Designing a nanobody against a HEAT repeat protein

The target is a HEAT repeat domain-containing protein from a candidate division WOR-3 bacterium.

Target sequence: MKISIKTDKETLLKILKDGDINKKMKILNKLGDLSEADKIKILLKILEDNSWYLREQATQELAKFGSRIVPRLKKLCNKGFWFTRAAACRTLGEIGDLEGLSTIITLLLNDTNPTVIKEIKMAIKKMAEKNGDNFFIKLKELKDTLDLKKDIYAVLIECLPAFKEKLKEIFEIG

Starting nanobody, numbered sequentially along the chain: QVQLVESGGGLVQVGGSLRLSCVVSGSISSLGNMGWYRQAPGKRREMVADINEEGRKIYAGSVKGRFTISRDNAKKTSYLQMNNVKPEDTGVYYCRLMDDGHYWGQGTQVTVSS

All structures and effects on binding described here are computed predictions, and none has been tested by experiment.

The first design makes two substitutions in the nanobody's CDR3 loop, Met98→Leu and Asp99→Asn, and the pair is predicted to be beneficial. Met98 rests against the target's Asn78 and Arg85, and the branched leucine keeps both contacts while adding Lys79. Asp99 has a salt bridge to that same lysine, whereas the uncharged asparagine only grazes Asn78 and Lys79. Better packing may outweigh the lost charge pair, but neither substitution can be credited separately. Both carry forward into the reference, the best design so far and the basis for the next comparison.

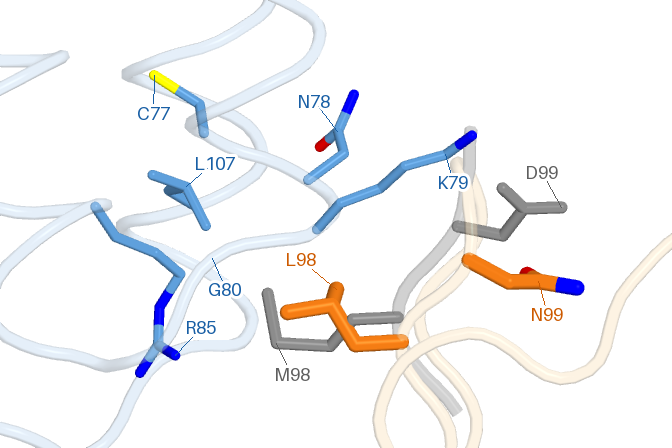
Met98→Leu and Asp99→Asn, with old side chains in gray, new ones in orange and target residues, including Asn78, Lys79 and Arg85, in blue. Here and below, any dashes link polar atoms that lie close in one sampled model; the description keeps to bonds found in a majority of the models.

One step along CDR3, Asp100→Ser is predicted to be strongly deleterious. The aspartate makes only glancing contact with the target's Asn78, yet with serine the nanobody cannot be placed reliably on the target. So slight a contact does not explain so large a loss. Asp100 stays.

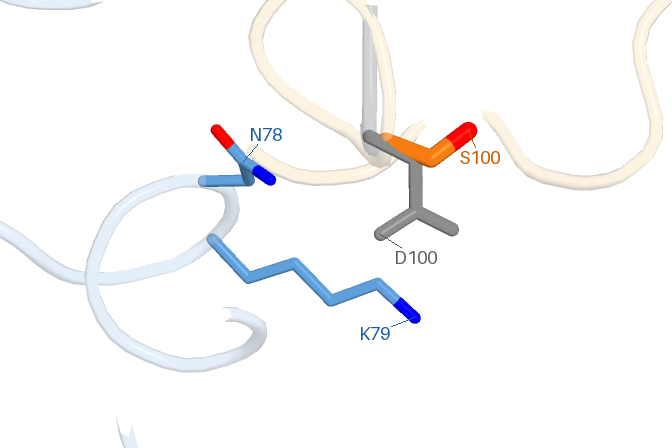
Asp100→Ser, overlaid on the reference pose beside target residues Asn78 and Lys79.

In CDR2, Arg56→Lys has a large deleterious effect on predicted binding. Arg56 lies against the target's Phe81 and donates a hydrogen bond to the backbone of Glu48, while the lysine design has no dependable pose. Lysine preserves the positive charge, so what matters is probably arginine's longer reach and flat guanidinium group, which can meet an aromatic ring and a backbone carbonyl at once.

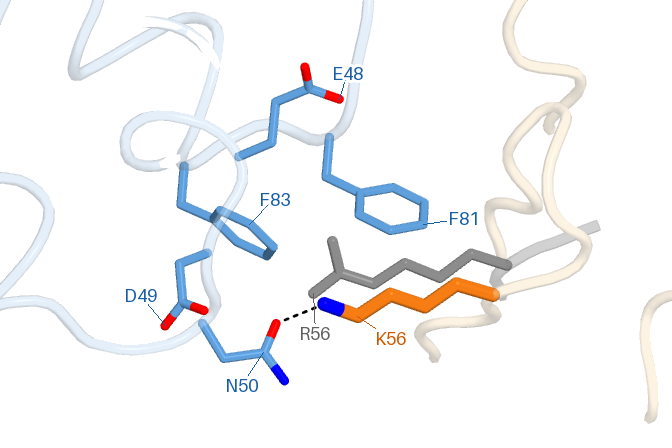
Arg56→Lys with the target's Glu48, Phe81 and Phe83.

Ile58→Leu, also in CDR2, is predicted to be neutral. Either side chain sits against the target's Phe81 and Phe83. These aromatic rings seem to accept a hydrophobic partner of the same size even when its branch point moves. With no clear gain, the reference keeps isoleucine.

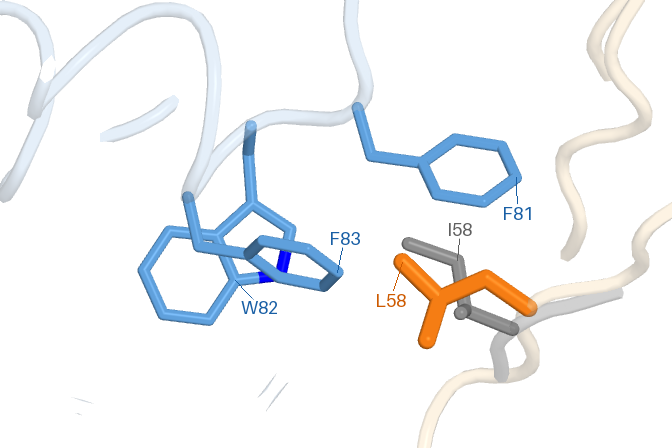
Ile58→Leu beside the target's Phe81, Trp82 and Phe83.

The next design combines Ile58→Asn with Leu98→Thr, and the prediction is strongly deleterious. In the reference, Ile58 meets the target's Phe81 and Phe83, and Leu98 meets Asn78, Lys79 and Arg85. With both replaced by polar residues, no convincing complex emerges. Losing nonpolar surface at two parts of the interface is a plausible cause, though the share of each is unknown. Neither substitution is kept.

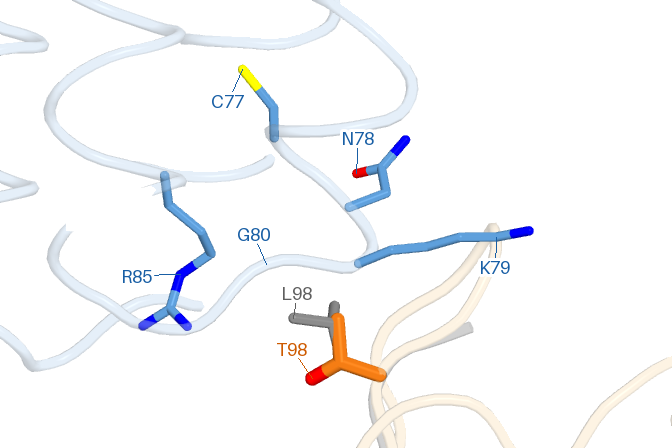
Leu98→Thr, superimposed on the reference pose near target residues Asn78, Lys79 and Arg85.

Asp50→Leu, in CDR2, is expected to be highly deleterious. Asp50 touches the target's Phe81, and although leucine is usually a good neighbor for an aromatic ring, this design has no well-defined position on the target. The aspartate may supply something beyond packing, or leucine may be too bulky for the space.

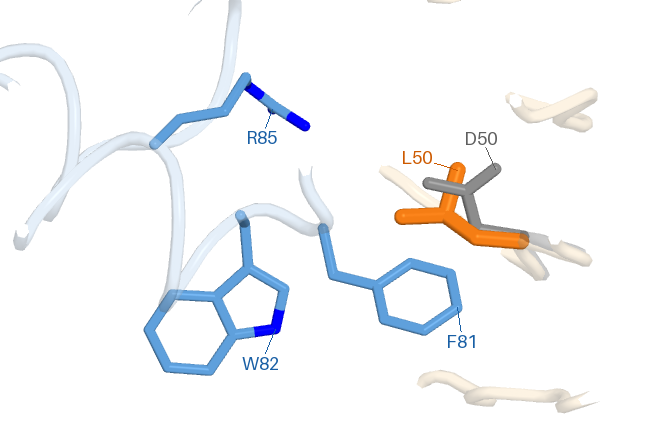
Asp50→Leu, placed on the reference pose with the target's Phe81, Trp82 and Arg85.

Pairing Asn33→Glu in CDR1 with Asp50→Val gives a large deleterious change in the prediction. Asn33 hydrogen-bonds to the target backbone at Lys79 and Gly80, next to where Asp50 meets Phe81. The new complex is too uncertain to show what replaces these contacts. A charged glutamate cannot donate hydrogen bonds as asparagine does, and valine removes the carboxylate at position 50, so either could be responsible. The reference is unchanged.

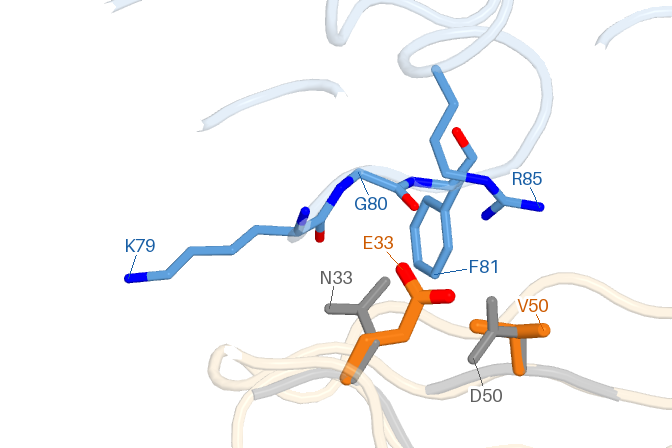
Asn33→Glu and Asp50→Val, overlaid on the reference pose by target residues Lys79, Gly80 and Phe81.

Back in CDR3, His102→Phe is predicted to be beneficial. The histidine hydrogen-bonds to the target's Asn78 and leans on Leu107 and Asn110. Phenylalanine gives up the hydrogen bond, keeps the other two contacts and also reaches Asp111. Elsewhere, the nanobody's Asn33 loses its bond to the backbone of target Gly80. A larger, more hydrophobic ring beside Leu107 appears to be worth more than these polar interactions, and Phe102 joins the reference.

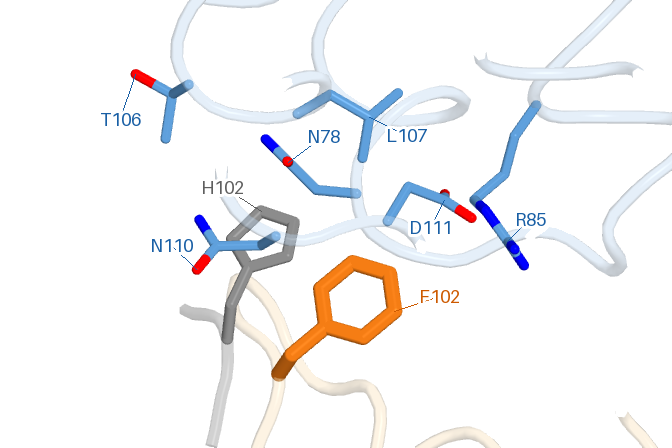
His102→Phe among the target's Asn78, Leu107, Asn110 and Asp111.

On this new reference, Asn33→His is computed to be strongly deleterious. Asn33 still has its hydrogen bond to the backbone of the target's Lys79, and with histidine there is no trustworthy pose. Histidine can also form hydrogen bonds, so the difficulty may lie in fitting its rigid ring against this stretch of the target.

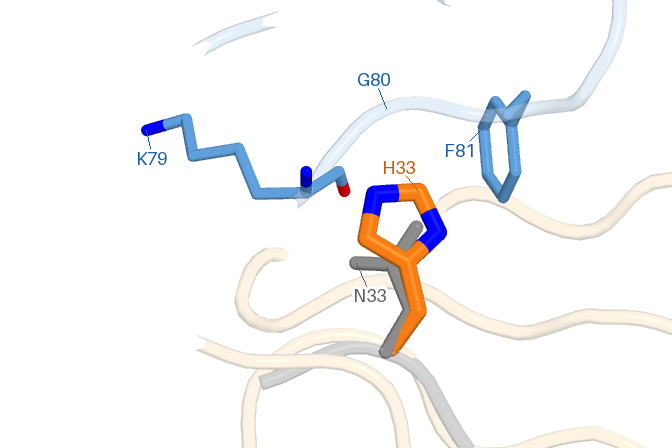
Asn33→His, set on the reference pose next to the target's Lys79, Gly80 and Phe81.

Two CDR2 substitutions together, Asp50→Ile and Arg56→Ile, are predicted to be severely deleterious. Both original residues contact the target's Phe81, and Arg56 also bonds to the Glu48 backbone, which an isoleucine side chain cannot do. The design finds no reliable binding arrangement. The two effects cannot be separated, but the result agrees with the single substitutions already tried at each position.

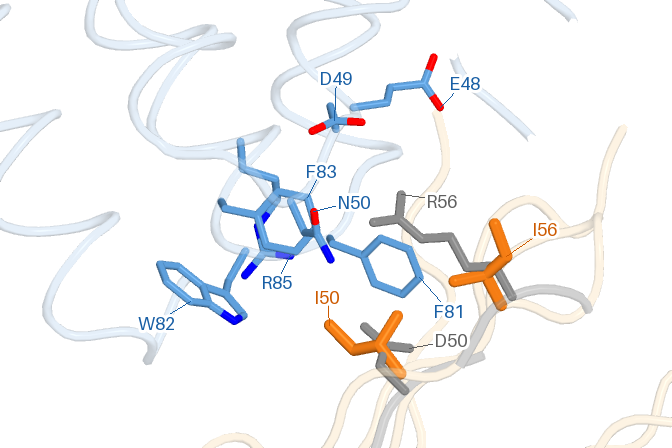
Asp50→Ile and Arg56→Ile with target residues including Glu48, Phe81 and Phe83.

Asp50→Ala also comes out as strongly deleterious in the prediction. Trimming the side chain that meets the target's Phe81 to a methyl group leaves the nanobody's placement unresolved. Since alanine is smaller than aspartate, excess bulk cannot be the whole explanation at this position. The polar, charged end of the aspartate is a likelier requirement.

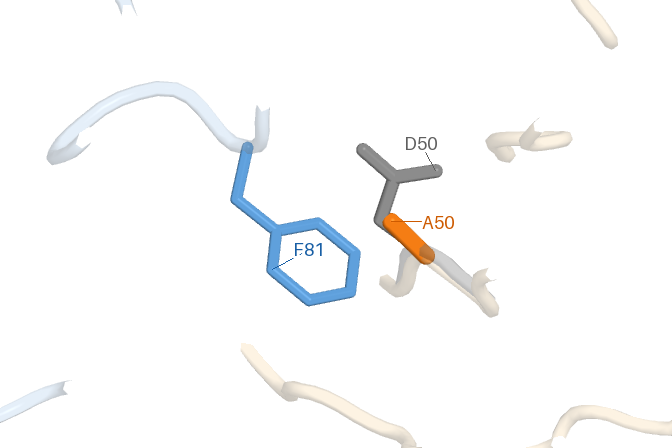
Asp50→Ala, superimposed on the reference pose beside the target's Phe81.

Another design joins Asn52→Val in CDR2 with Gly101→Ala in CDR3, and its predicted effect is highly deleterious. Asn52 sits against the target's Phe81, while Gly101 only brushes Asn78. The replacements cannot be assigned contacts with any confidence. Valine's branching might fit poorly by the ring, or the loop might need glycine's flexibility, and this design cannot tell those possibilities apart. Both original residues remain.

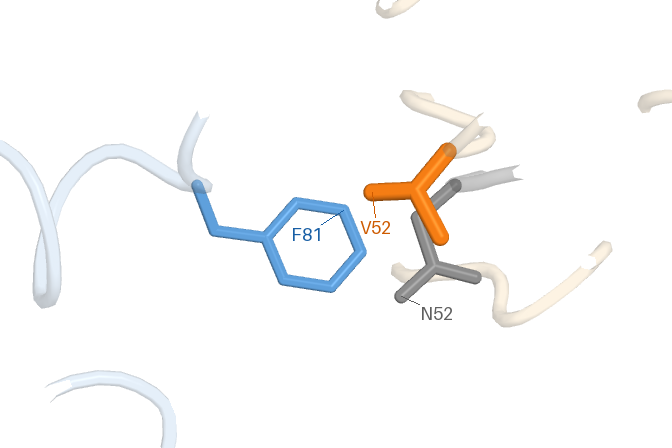
Asn52→Val next to the target's Phe81.

With Asp50→Ser, the modeled outcome is again strongly deleterious. Serine touches the target's Phe81 as aspartate does. Elsewhere, the nanobody's Asn33 regains its hydrogen bond to the backbone of target Gly80, and its Phe102 loses contact with target Asp111. These small shifts do not account for the size of the loss. Since leucine, alanine and now a small polar residue all fare badly, the negative charge itself may matter, although no salt bridge to the target is seen at this position.

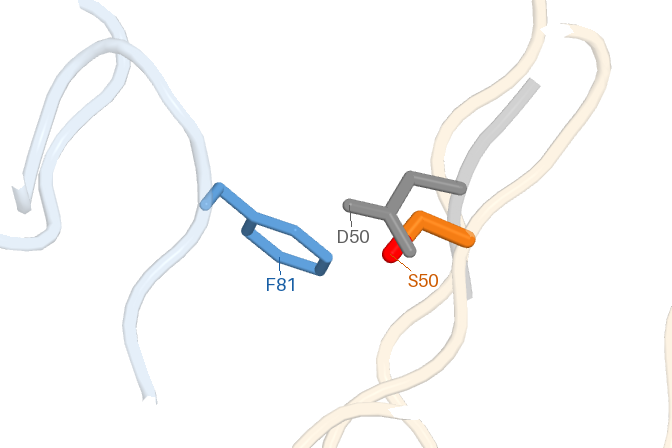
Asp50→Ser alongside target residue Phe81.

Asn33→Leu, in CDR1, is predicted to be beneficial. The hydrogen bond to the backbone of the target's Lys79 gives way to packing against Lys79 and Phe81, and the nanobody's Asp100 gains a hydrogen bond to target Asn78. Leucine plausibly suits the hydrocarbon stem of the lysine and the neighboring aromatic ring, in a way that the flatter, more polar histidine does not. This design becomes the reference.

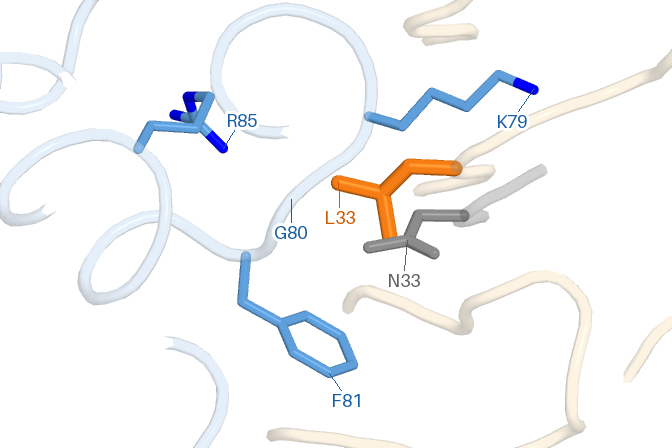
Asn33→Leu with the target's Lys79, Gly80, Phe81 and Arg85.

In CDR2, Ile58→Ala is expected to be strongly deleterious. Isoleucine spans the target's Phe81 and Phe83, but alanine reaches only Phe81. Set beside the neutral result for leucine, this suggests that position 58 needs enough hydrophobic bulk to cover both rings. Ile58 is retained.

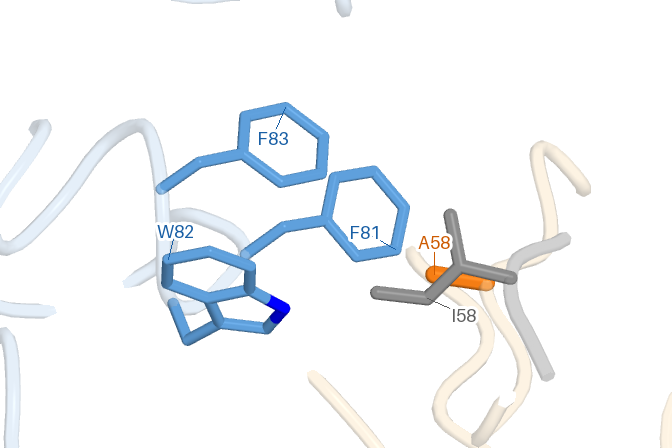
Ile58→Ala near target residues Phe81, Trp82 and Phe83.

Asn52→Arg together with Phe102→Tyr is predicted to be severely deleterious. In the reference, Asn52 contacts the target's Phe81, and Phe102 lies against Leu107, Asn110 and Asp111. The altered nanobody has no clear pose. Arginine brings length and positive charge to a place held by a compact residue, while tyrosine adds a hydroxyl that needs room and a hydrogen-bonding partner. Either could be the problem, and neither is adopted.

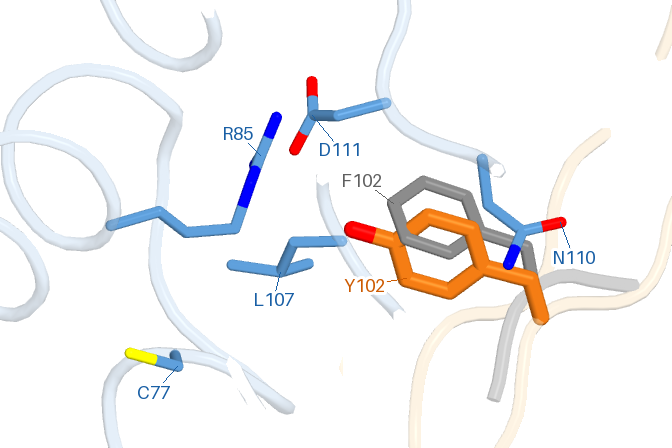
Phe102→Tyr, overlaid on the reference pose with the target's Leu107, Asn110 and Asp111.

The best design overall carries Asn33→Leu, Met98→Leu, Asp99→Asn and His102→Phe. Together they are predicted to be strongly beneficial relative to the starting nanobody, and the interface is modeled with confidence.

Final sequence: QVQLVESGGGLVQVGGSLRLSCVVSGSISSLGLMGWYRQAPGKRREMVADINEEGRKIYAGSVKGRFTISRDNAKKTSYLQMNNVKPEDTGVYYCRLLNDGFYWGQGTQVTVSS

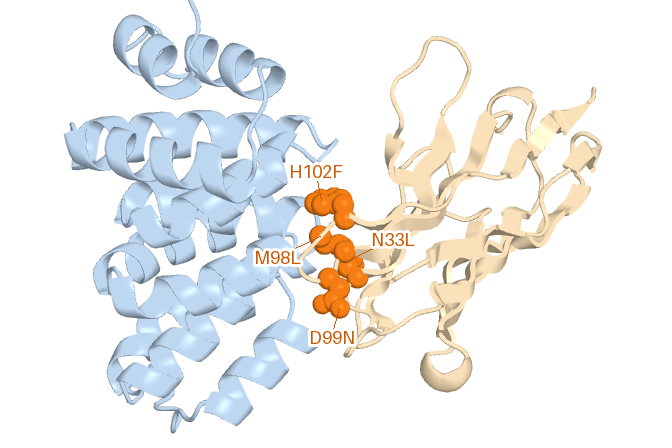
The whole final complex, with the target in pale blue, the nanobody in pale orange and the side chains that differ from the start as orange spheres.

For this target, the predictions favor a binder that surrounds Phe81, here using nanobody positions 33, 50, 52, 56 and 58. Position 33 does best with leucine, which also meets the target's Lys79, and position 58 with isoleucine or leucine, large enough to reach Phe83. In CDR3, they favor a nonpolar ring at 102 against the target's Leu107, Asn110 and Asp111. Leu98 covers target Asn78, Lys79 and Arg85, though its benefit is seen only together with Asn99.

The predictions also favor keeping particular charged residues on the binder: Asp50 beside the target's Phe81, Arg56 reaching the Glu48 backbone, and Asp100 next to Asn78. The binder's Glu53 retains a salt bridge to target Lys79, and its Arg96 sits close to the like-charged target Arg85, but no design tests either position.

The changes to avoid are removing the carboxylate at 50 or 100, swapping Arg56 for lysine, shrinking position 58 and placing histidine at 33. Asn52 and Gly101 are safest left alone, although that evidence comes only from paired substitutions. Added hydrophobicity is favored at specific places, and closeness to an aromatic ring is not enough to identify them: binder positions 33 and 50 both border the target's Phe81, yet leucine is predicted to be beneficial at the first and strongly deleterious at the second.